Mutating a nanobody against a 3-keto-disaccharide hydrolase domain

The starting design was a 126-residue nanobody that sat with all three CDR loops against its target, a 3-keto-disaccharide hydrolase domain-containing protein from Bacteroidota. Every structure and binding effect described here was computed, not measured.

Target sequence: MKKKIISLLSFGLIVTLLGSCSEKKVANNELSDQEKEEGWTLLFDGKTTNGWHLYNQAKAPSTWMVNNEELVCIPDSINLLHGDLVSDKVYKNFDLKFEWKISKAGNSGVFINVIEQDTIPTAWASGPEYQLLEHENIGADYLKDSTKWSACLYSFAPQKNIAKLKPFGEWNESNIKQNNGKIEFYLNGVLTAEQDLTAETWENMVSNSYFKNFPIFGKNTAGRIALQEWSKGVAFRNIKVKEL

Starting nanobody: QVQLQESGGGLVQAGGSLRLSCAASGNTDSIKSMGWYRQAPGKERELVASILRNRVTFYADSVKGRFTISRDNAKNTVYLQMNSLKPEDTAVYYCAASLDYALLGGLNDEEFFDYWGQGTQVTVSS

Residues were numbered sequentially along each chain, without an antibody numbering scheme. CDR1 lay against the target's Y142 and K232, and CDR2 against its W124 and W230. CDR3 ran along the target's Y210 and set Y101 among aromatic side chains. Each mutant was made from the parent, the best design so far, and compared with it.

Relative to the parent, Y101W/A102I weakened the predicted interaction. In CDR3, Y101 had packed against the target's W124, Y154, Y210, F211 and W230 and hydrogen-bonded to its E129 and Q228, while A102 grazed its Y210. The mutant could not be placed reliably. Tryptophan lacks tyrosine's hydroxyl, and both new side chains were bulkier, so either may have fitted poorly.

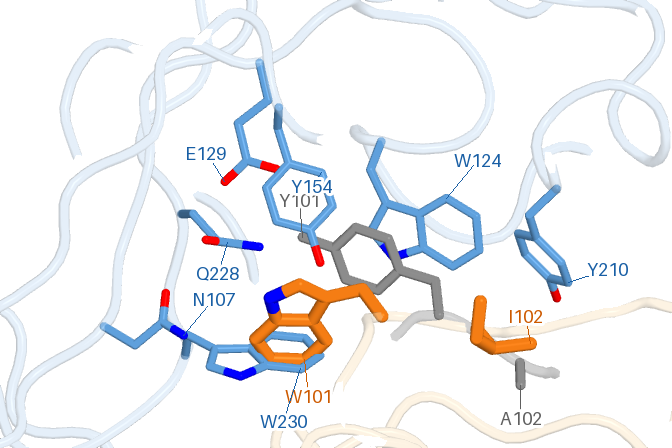
Y101W/A102I laid onto the parent's pose near the target's W124, E129 and Y210, with old side chains gray, new ones orange and target residues blue. Each close-up shows one of several predicted models, with close polar atoms joined by dashes; only those that persist from model to model count as bonds in the text.

The predicted effect of R53M/Y115H was weaker binding. R53 in CDR2 had rested on the target's W230 and S231, and Y115 in CDR3 had hydrogen-bonded to its D141. Methionine removed a charge, and the shorter histidine might not have reached the aspartate, but no dependable pose emerged to test either idea.

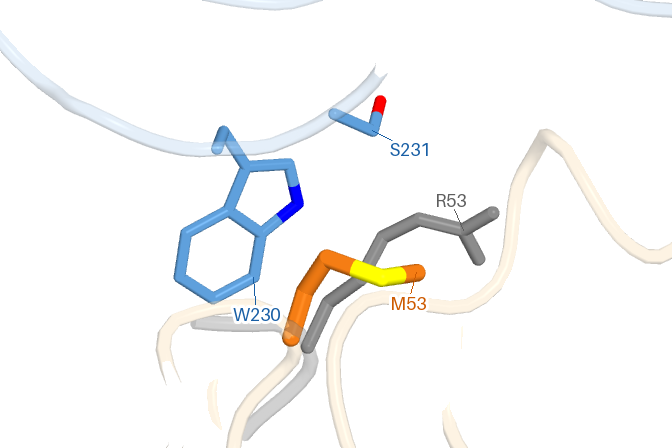
R53M beside the target's W230 and S231.

For N54S/F112Y, the prediction was a loss of affinity. N54 in CDR2 had packed on the target's W230, and F112 in CDR3 on its Y210. The mutations shortened one side chain and added a hydroxyl to the other. With the mutant's position uncertain, the contacts could not explain the loss.

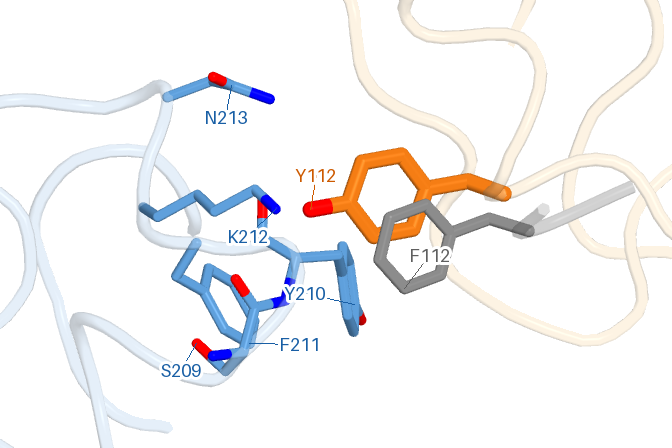
F112Y beside the target's Y210, F211 and N213.

Following D29V/S30T, the modelled complex showed impaired binding. In CDR1, D29 had touched the target's A105 and formed a salt bridge with its K232, while S30 lay against its Y142. Valine cannot form that bridge, a plausible cost, although the mutant had no settled pose and threonine may have contributed.

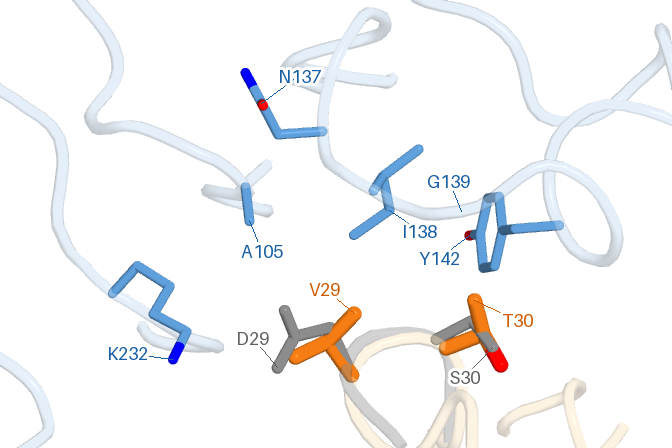
D29V/S30T laid onto the parent's pose near the target's A105, Y142 and K232.

The calculation placed S30Y/Y101R below the parent. A large ring replaced the serine beside the target's Y142, and a flexible cation replaced the tyrosine in the target's aromatic pocket. No trustworthy arrangement was found, so the loss could not be assigned to either mutation.

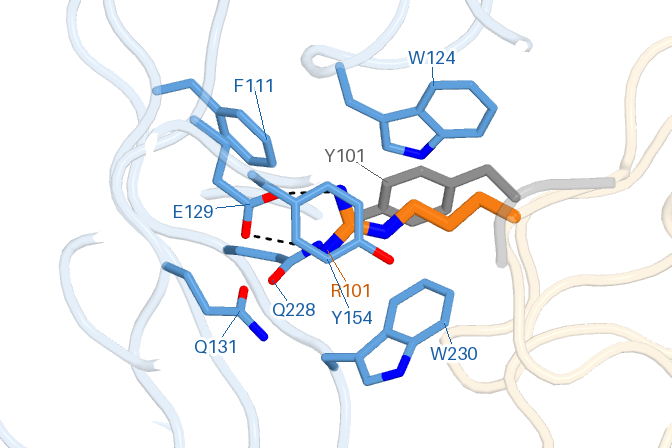
Y101R among the target's W124, E129, Y154 and W230.

In terms of predicted binding, Y101G/D109Y was a step backward. Glycine removed the whole side chain that had filled the target's pocket and bonded to its E129 and Q228. D109, also in CDR3, had only brushed the target's Y210 and N213. An emptied pocket seemed the likelier cause, though the pose remained unresolved.

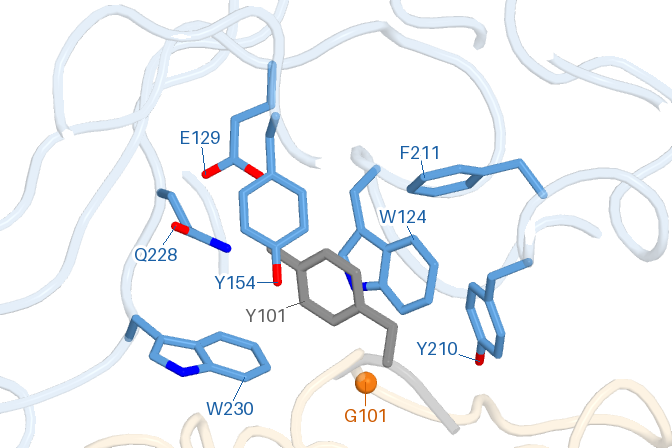
Y101G among the target's W124, E129, Y154 and W230.

Relative to the parent, L52D/F113V strengthened the predicted interaction. L52 in CDR2 had packed on the target's W124 and W230, whereas D52 retained only W230. Position 113 in CDR3 made no lasting target contact before or after. Elsewhere in CDR3, L104 took over from L103 against the target's W124, and A102 settled onto its Y210. The gain may have come from this repacking, though neither mutation was tested alone. Both were carried forward.

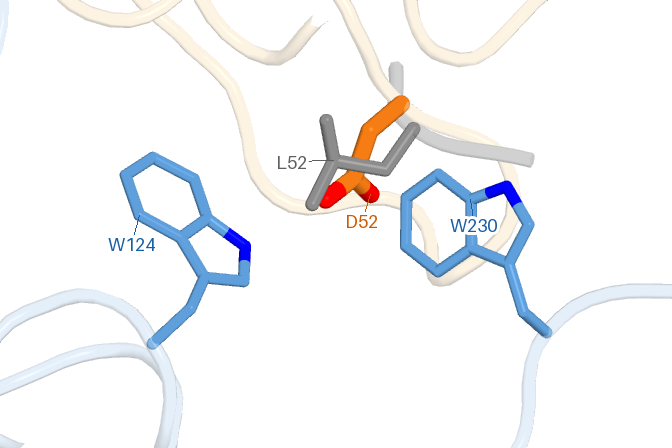
L52D beside the target's W124 and W230.

The computed effect of A102E/Y115F was much weaker binding. Glutamate put a longer, charged side chain where A102 packed on the target's Y210, and phenylalanine removed the hydroxyl with which Y115 could bond to the target's D141. Either could have been costly, and the mutant yielded no credible pose.

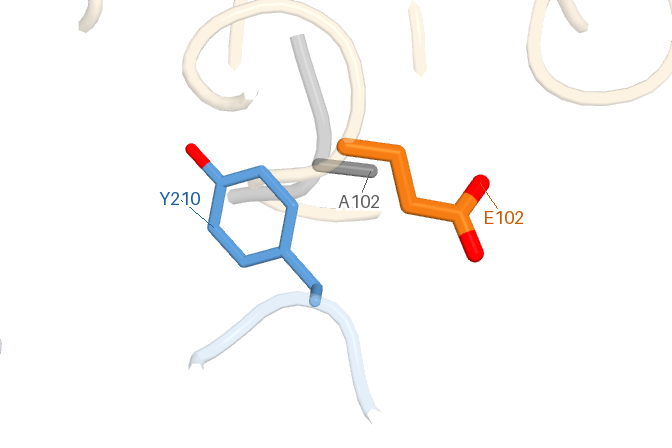
A102E beside the target's Y210.

For S30K/L107V, the prediction was a large loss of affinity. S30 had touched the target's Y142, and L107 in CDR3 had packed on its Y210. Lysine might have brought an unwelcome charge, or valine might have fallen short of the ring. Without a reliable placement, both remained guesses.

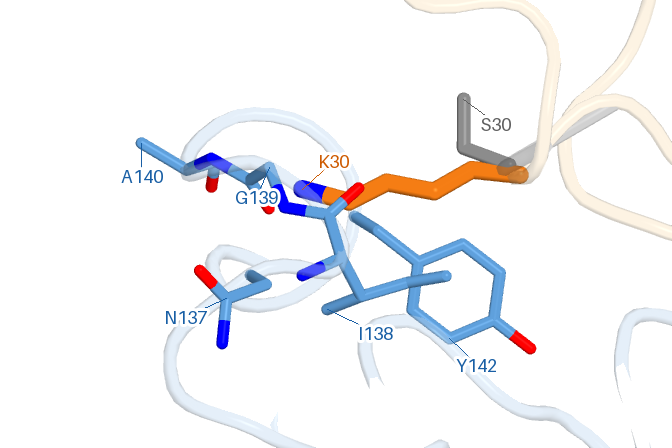
S30K laid onto the parent's pose near the target's I138, G139 and Y142.

Following S30M, the modelled complex showed improved binding. Serine had touched only the target's Y142, but methionine lay across its I138, G139, D141 and Y142. Because this mutation came alone, the gain could be credited to it. A long, flexible, uncharged side chain probably followed this surface well, a combination that threonine, tyrosine and lysine had not offered. M30 joined the parent.

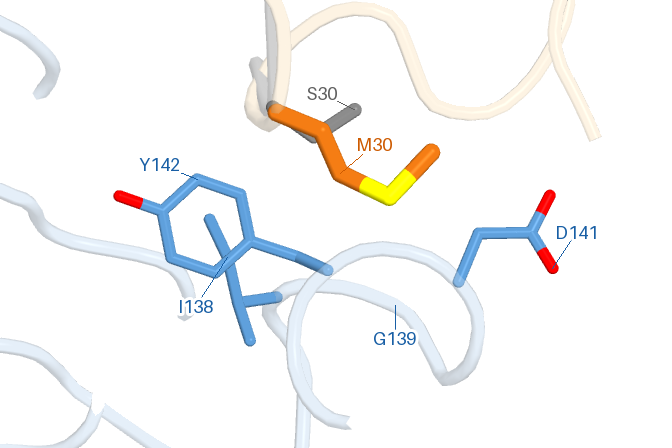
S30M against the target's I138, G139, D141 and Y142.

The calculation placed N54Q/Y101R about level with the parent. Q54 kept N54's hydrogen bond to the backbone of the target's E229, added bonds to its D84 and T122, and packed on its W230. R101 still touched the target's W124 and Y210, but traded tyrosine's other packing and hydrogen bonds for a salt bridge with E129. Elsewhere, L99 gained a backbone bond to the target's K148, while M30 lost touch with the target's I138 and D52 lost a hydrogen bond that the parent now made to W124. Gains and losses may have cancelled, and the parent was retained.

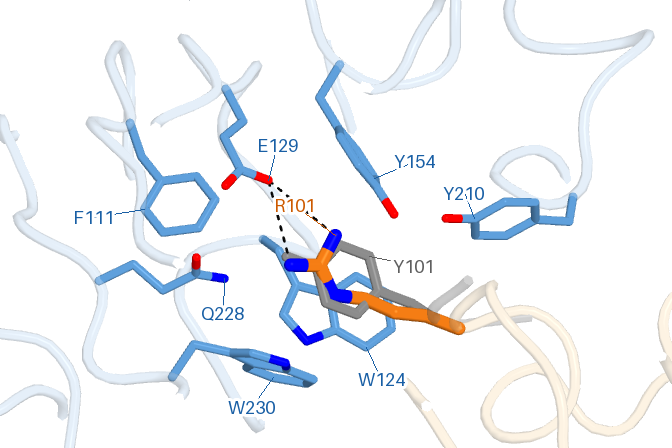
Y101R among the target's W124, E129 and Y210.

In terms of predicted binding, A102P/F112R was a long step backward. Both original residues had packed on the target's Y210. Proline restricts the backbone and arginine replaces a nonpolar ring with a charge, so either might have disturbed CDR3 there. The mutant could not be positioned with any certainty.

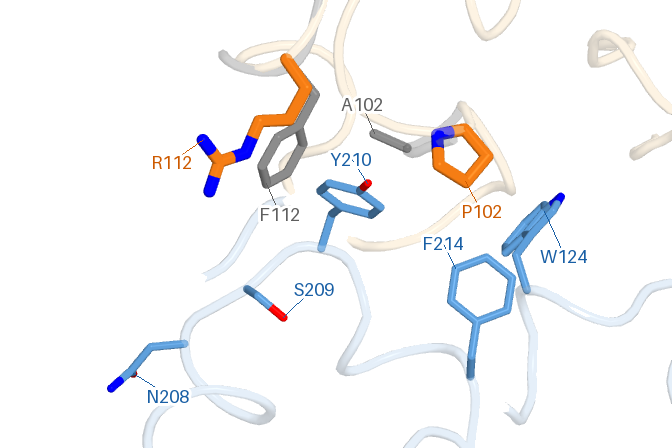
A102P/F112R laid onto the parent's pose near the target's W124, Y210 and F214.

Relative to the parent, L99E/D100K greatly weakened the predicted interaction. In CDR3, L99 had packed on the target's Y142, while D100 lay against its Y210 and formed a salt bridge with its K148. Lysine would have faced another positive charge, and glutamate would have sat near the target's acidic D141. Repulsion was a reasonable inference, but no firm pose supported it.

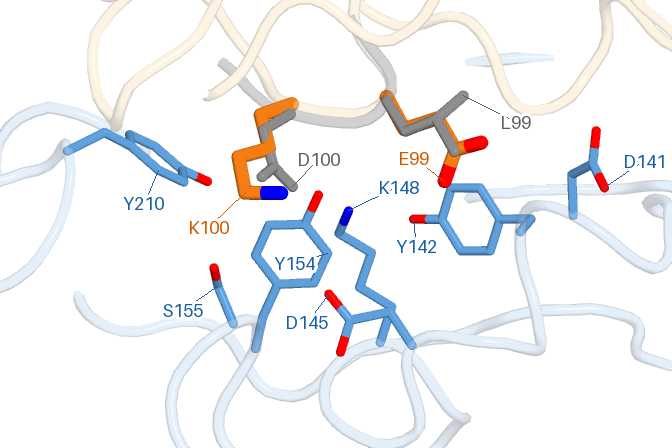
L99E/D100K laid onto the parent's pose near the target's D141, Y142 and K148.

The predicted effect of G105A/F112Y was stronger binding. In CDR3, A105 kept glycine's backbone hydrogen bond to the target's N213 and added packing on its Y210 and F214. Y112 rested on that same Y210, as phenylalanine had. L99 also gained a backbone bond to the target's K148, and D100 a hydrogen bond to its Y210. The new methyl group offered an attractive explanation, especially as F112Y had earlier appeared in a losing pair, but it was never isolated. Both mutations entered the parent.

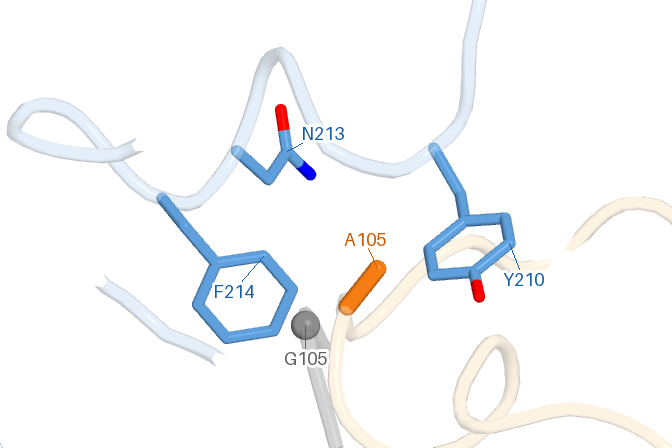
G105A against the target's Y210, N213 and F214.

For D29Q/K32G, the prediction was a loss of affinity. Q29 gave up the salt bridge to the target's K232 in exchange for packing on its A105 and I138 and hydrogen bonds to the backbone of N137 and I138. K32, also in CDR1, had packed on the target's Y142, Y154 and W230 and bonded to Y154, whereas glycine scarcely reached W230. N54 and R55 gained hydrogen bonds to the target, while N27, R53 and L99 lost them. The new contacts apparently could not replace the bridge and the lysine's packing.

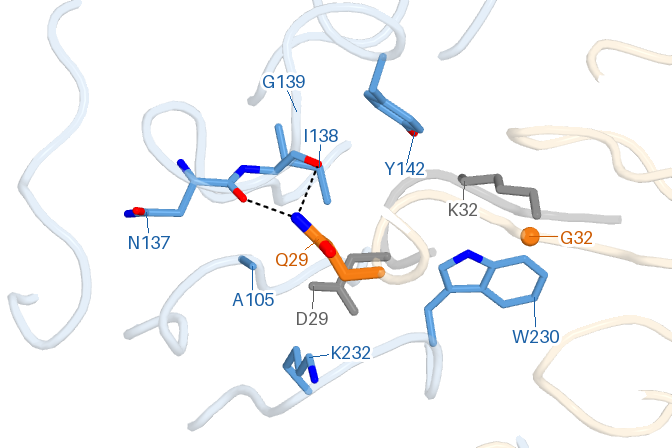
D29Q/K32G near the target's I138, Y142, W230 and K232.

Following N54S/L107V, the modelled complex showed impaired binding. S54 preserved the hydrogen bond to the backbone of the target's E229 but lost asparagine's packing on W230. V107 only skimmed the target's Y210, on which leucine had packed. Both shorter side chains had appeared in earlier losing pairs, consistent with a need for reach at these positions.

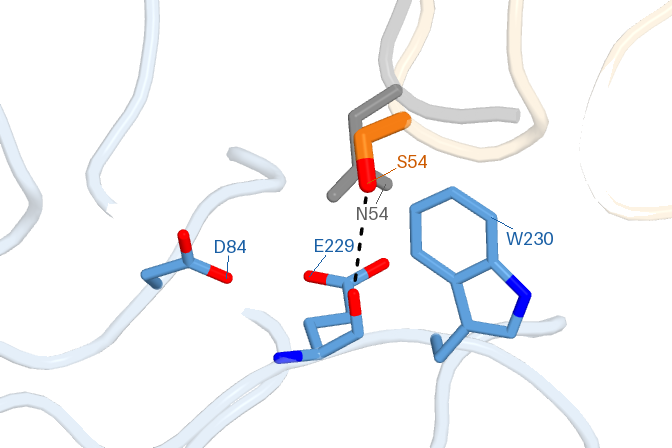
N54S near the target's D84, E229 and W230.

The best design overall therefore carried S30M/L52D/G105A/F112Y/F113V. It was predicted to bind far better than the starting design, with a confidently modelled interface.

Final nanobody: QVQLQESGGGLVQAGGSLRLSCAASGNTDMIKSMGWYRQAPGKERELVASIDRNRVTFYADSVKGRFTISRDNAKNTVYLQMNSLKPEDTAVYYCAASLDYALLAGLNDEEYVDYWGQGTQVTVSS

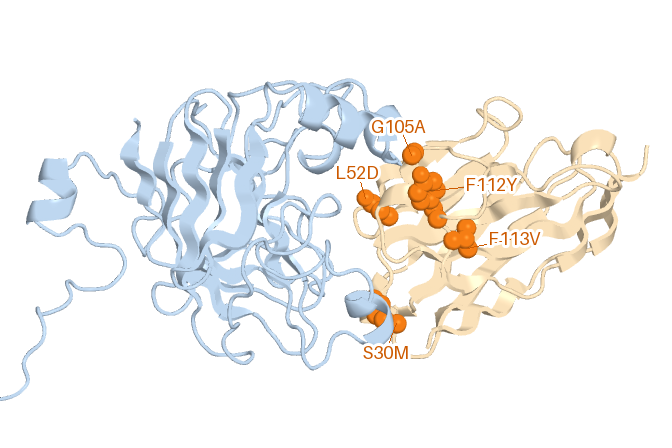
The final complex, with the target pale blue, the nanobody pale orange and the side chains that differ from the start as orange spheres.

The predictions favored a binder that covered the target's aromatic side chains and satisfied the polar groups between them. At the center, Y101 packed among the target's W124, Y154, Y210 and W230 and bonded to its E129 and Q228. Arginine there broke even only alongside N54Q. Around the target's Y210, the favored CDR3 had alanines at 102 and 105, leucine at 107 and an aromatic ring at 112. Near the target's Y142, the preference was for flexible, uncharged M30, along with L99 and the long side chain of K32. CDR2 covered the target's W230 with D52, R53 and N54, while the binder's D29 and D100 paired with the target's K232 and K148, and Y115 bonded to its D141.

The predictions argued against removing those acids or the Y115 hydroxyl, emptying or enlarging position 101, replacing A102 with a bulky, charged or rigid residue, and shortening positions 32, 54 or 107. These warnings all came from paired mutations, so they were less certain for any one position than the modelled benefit of methionine at 30.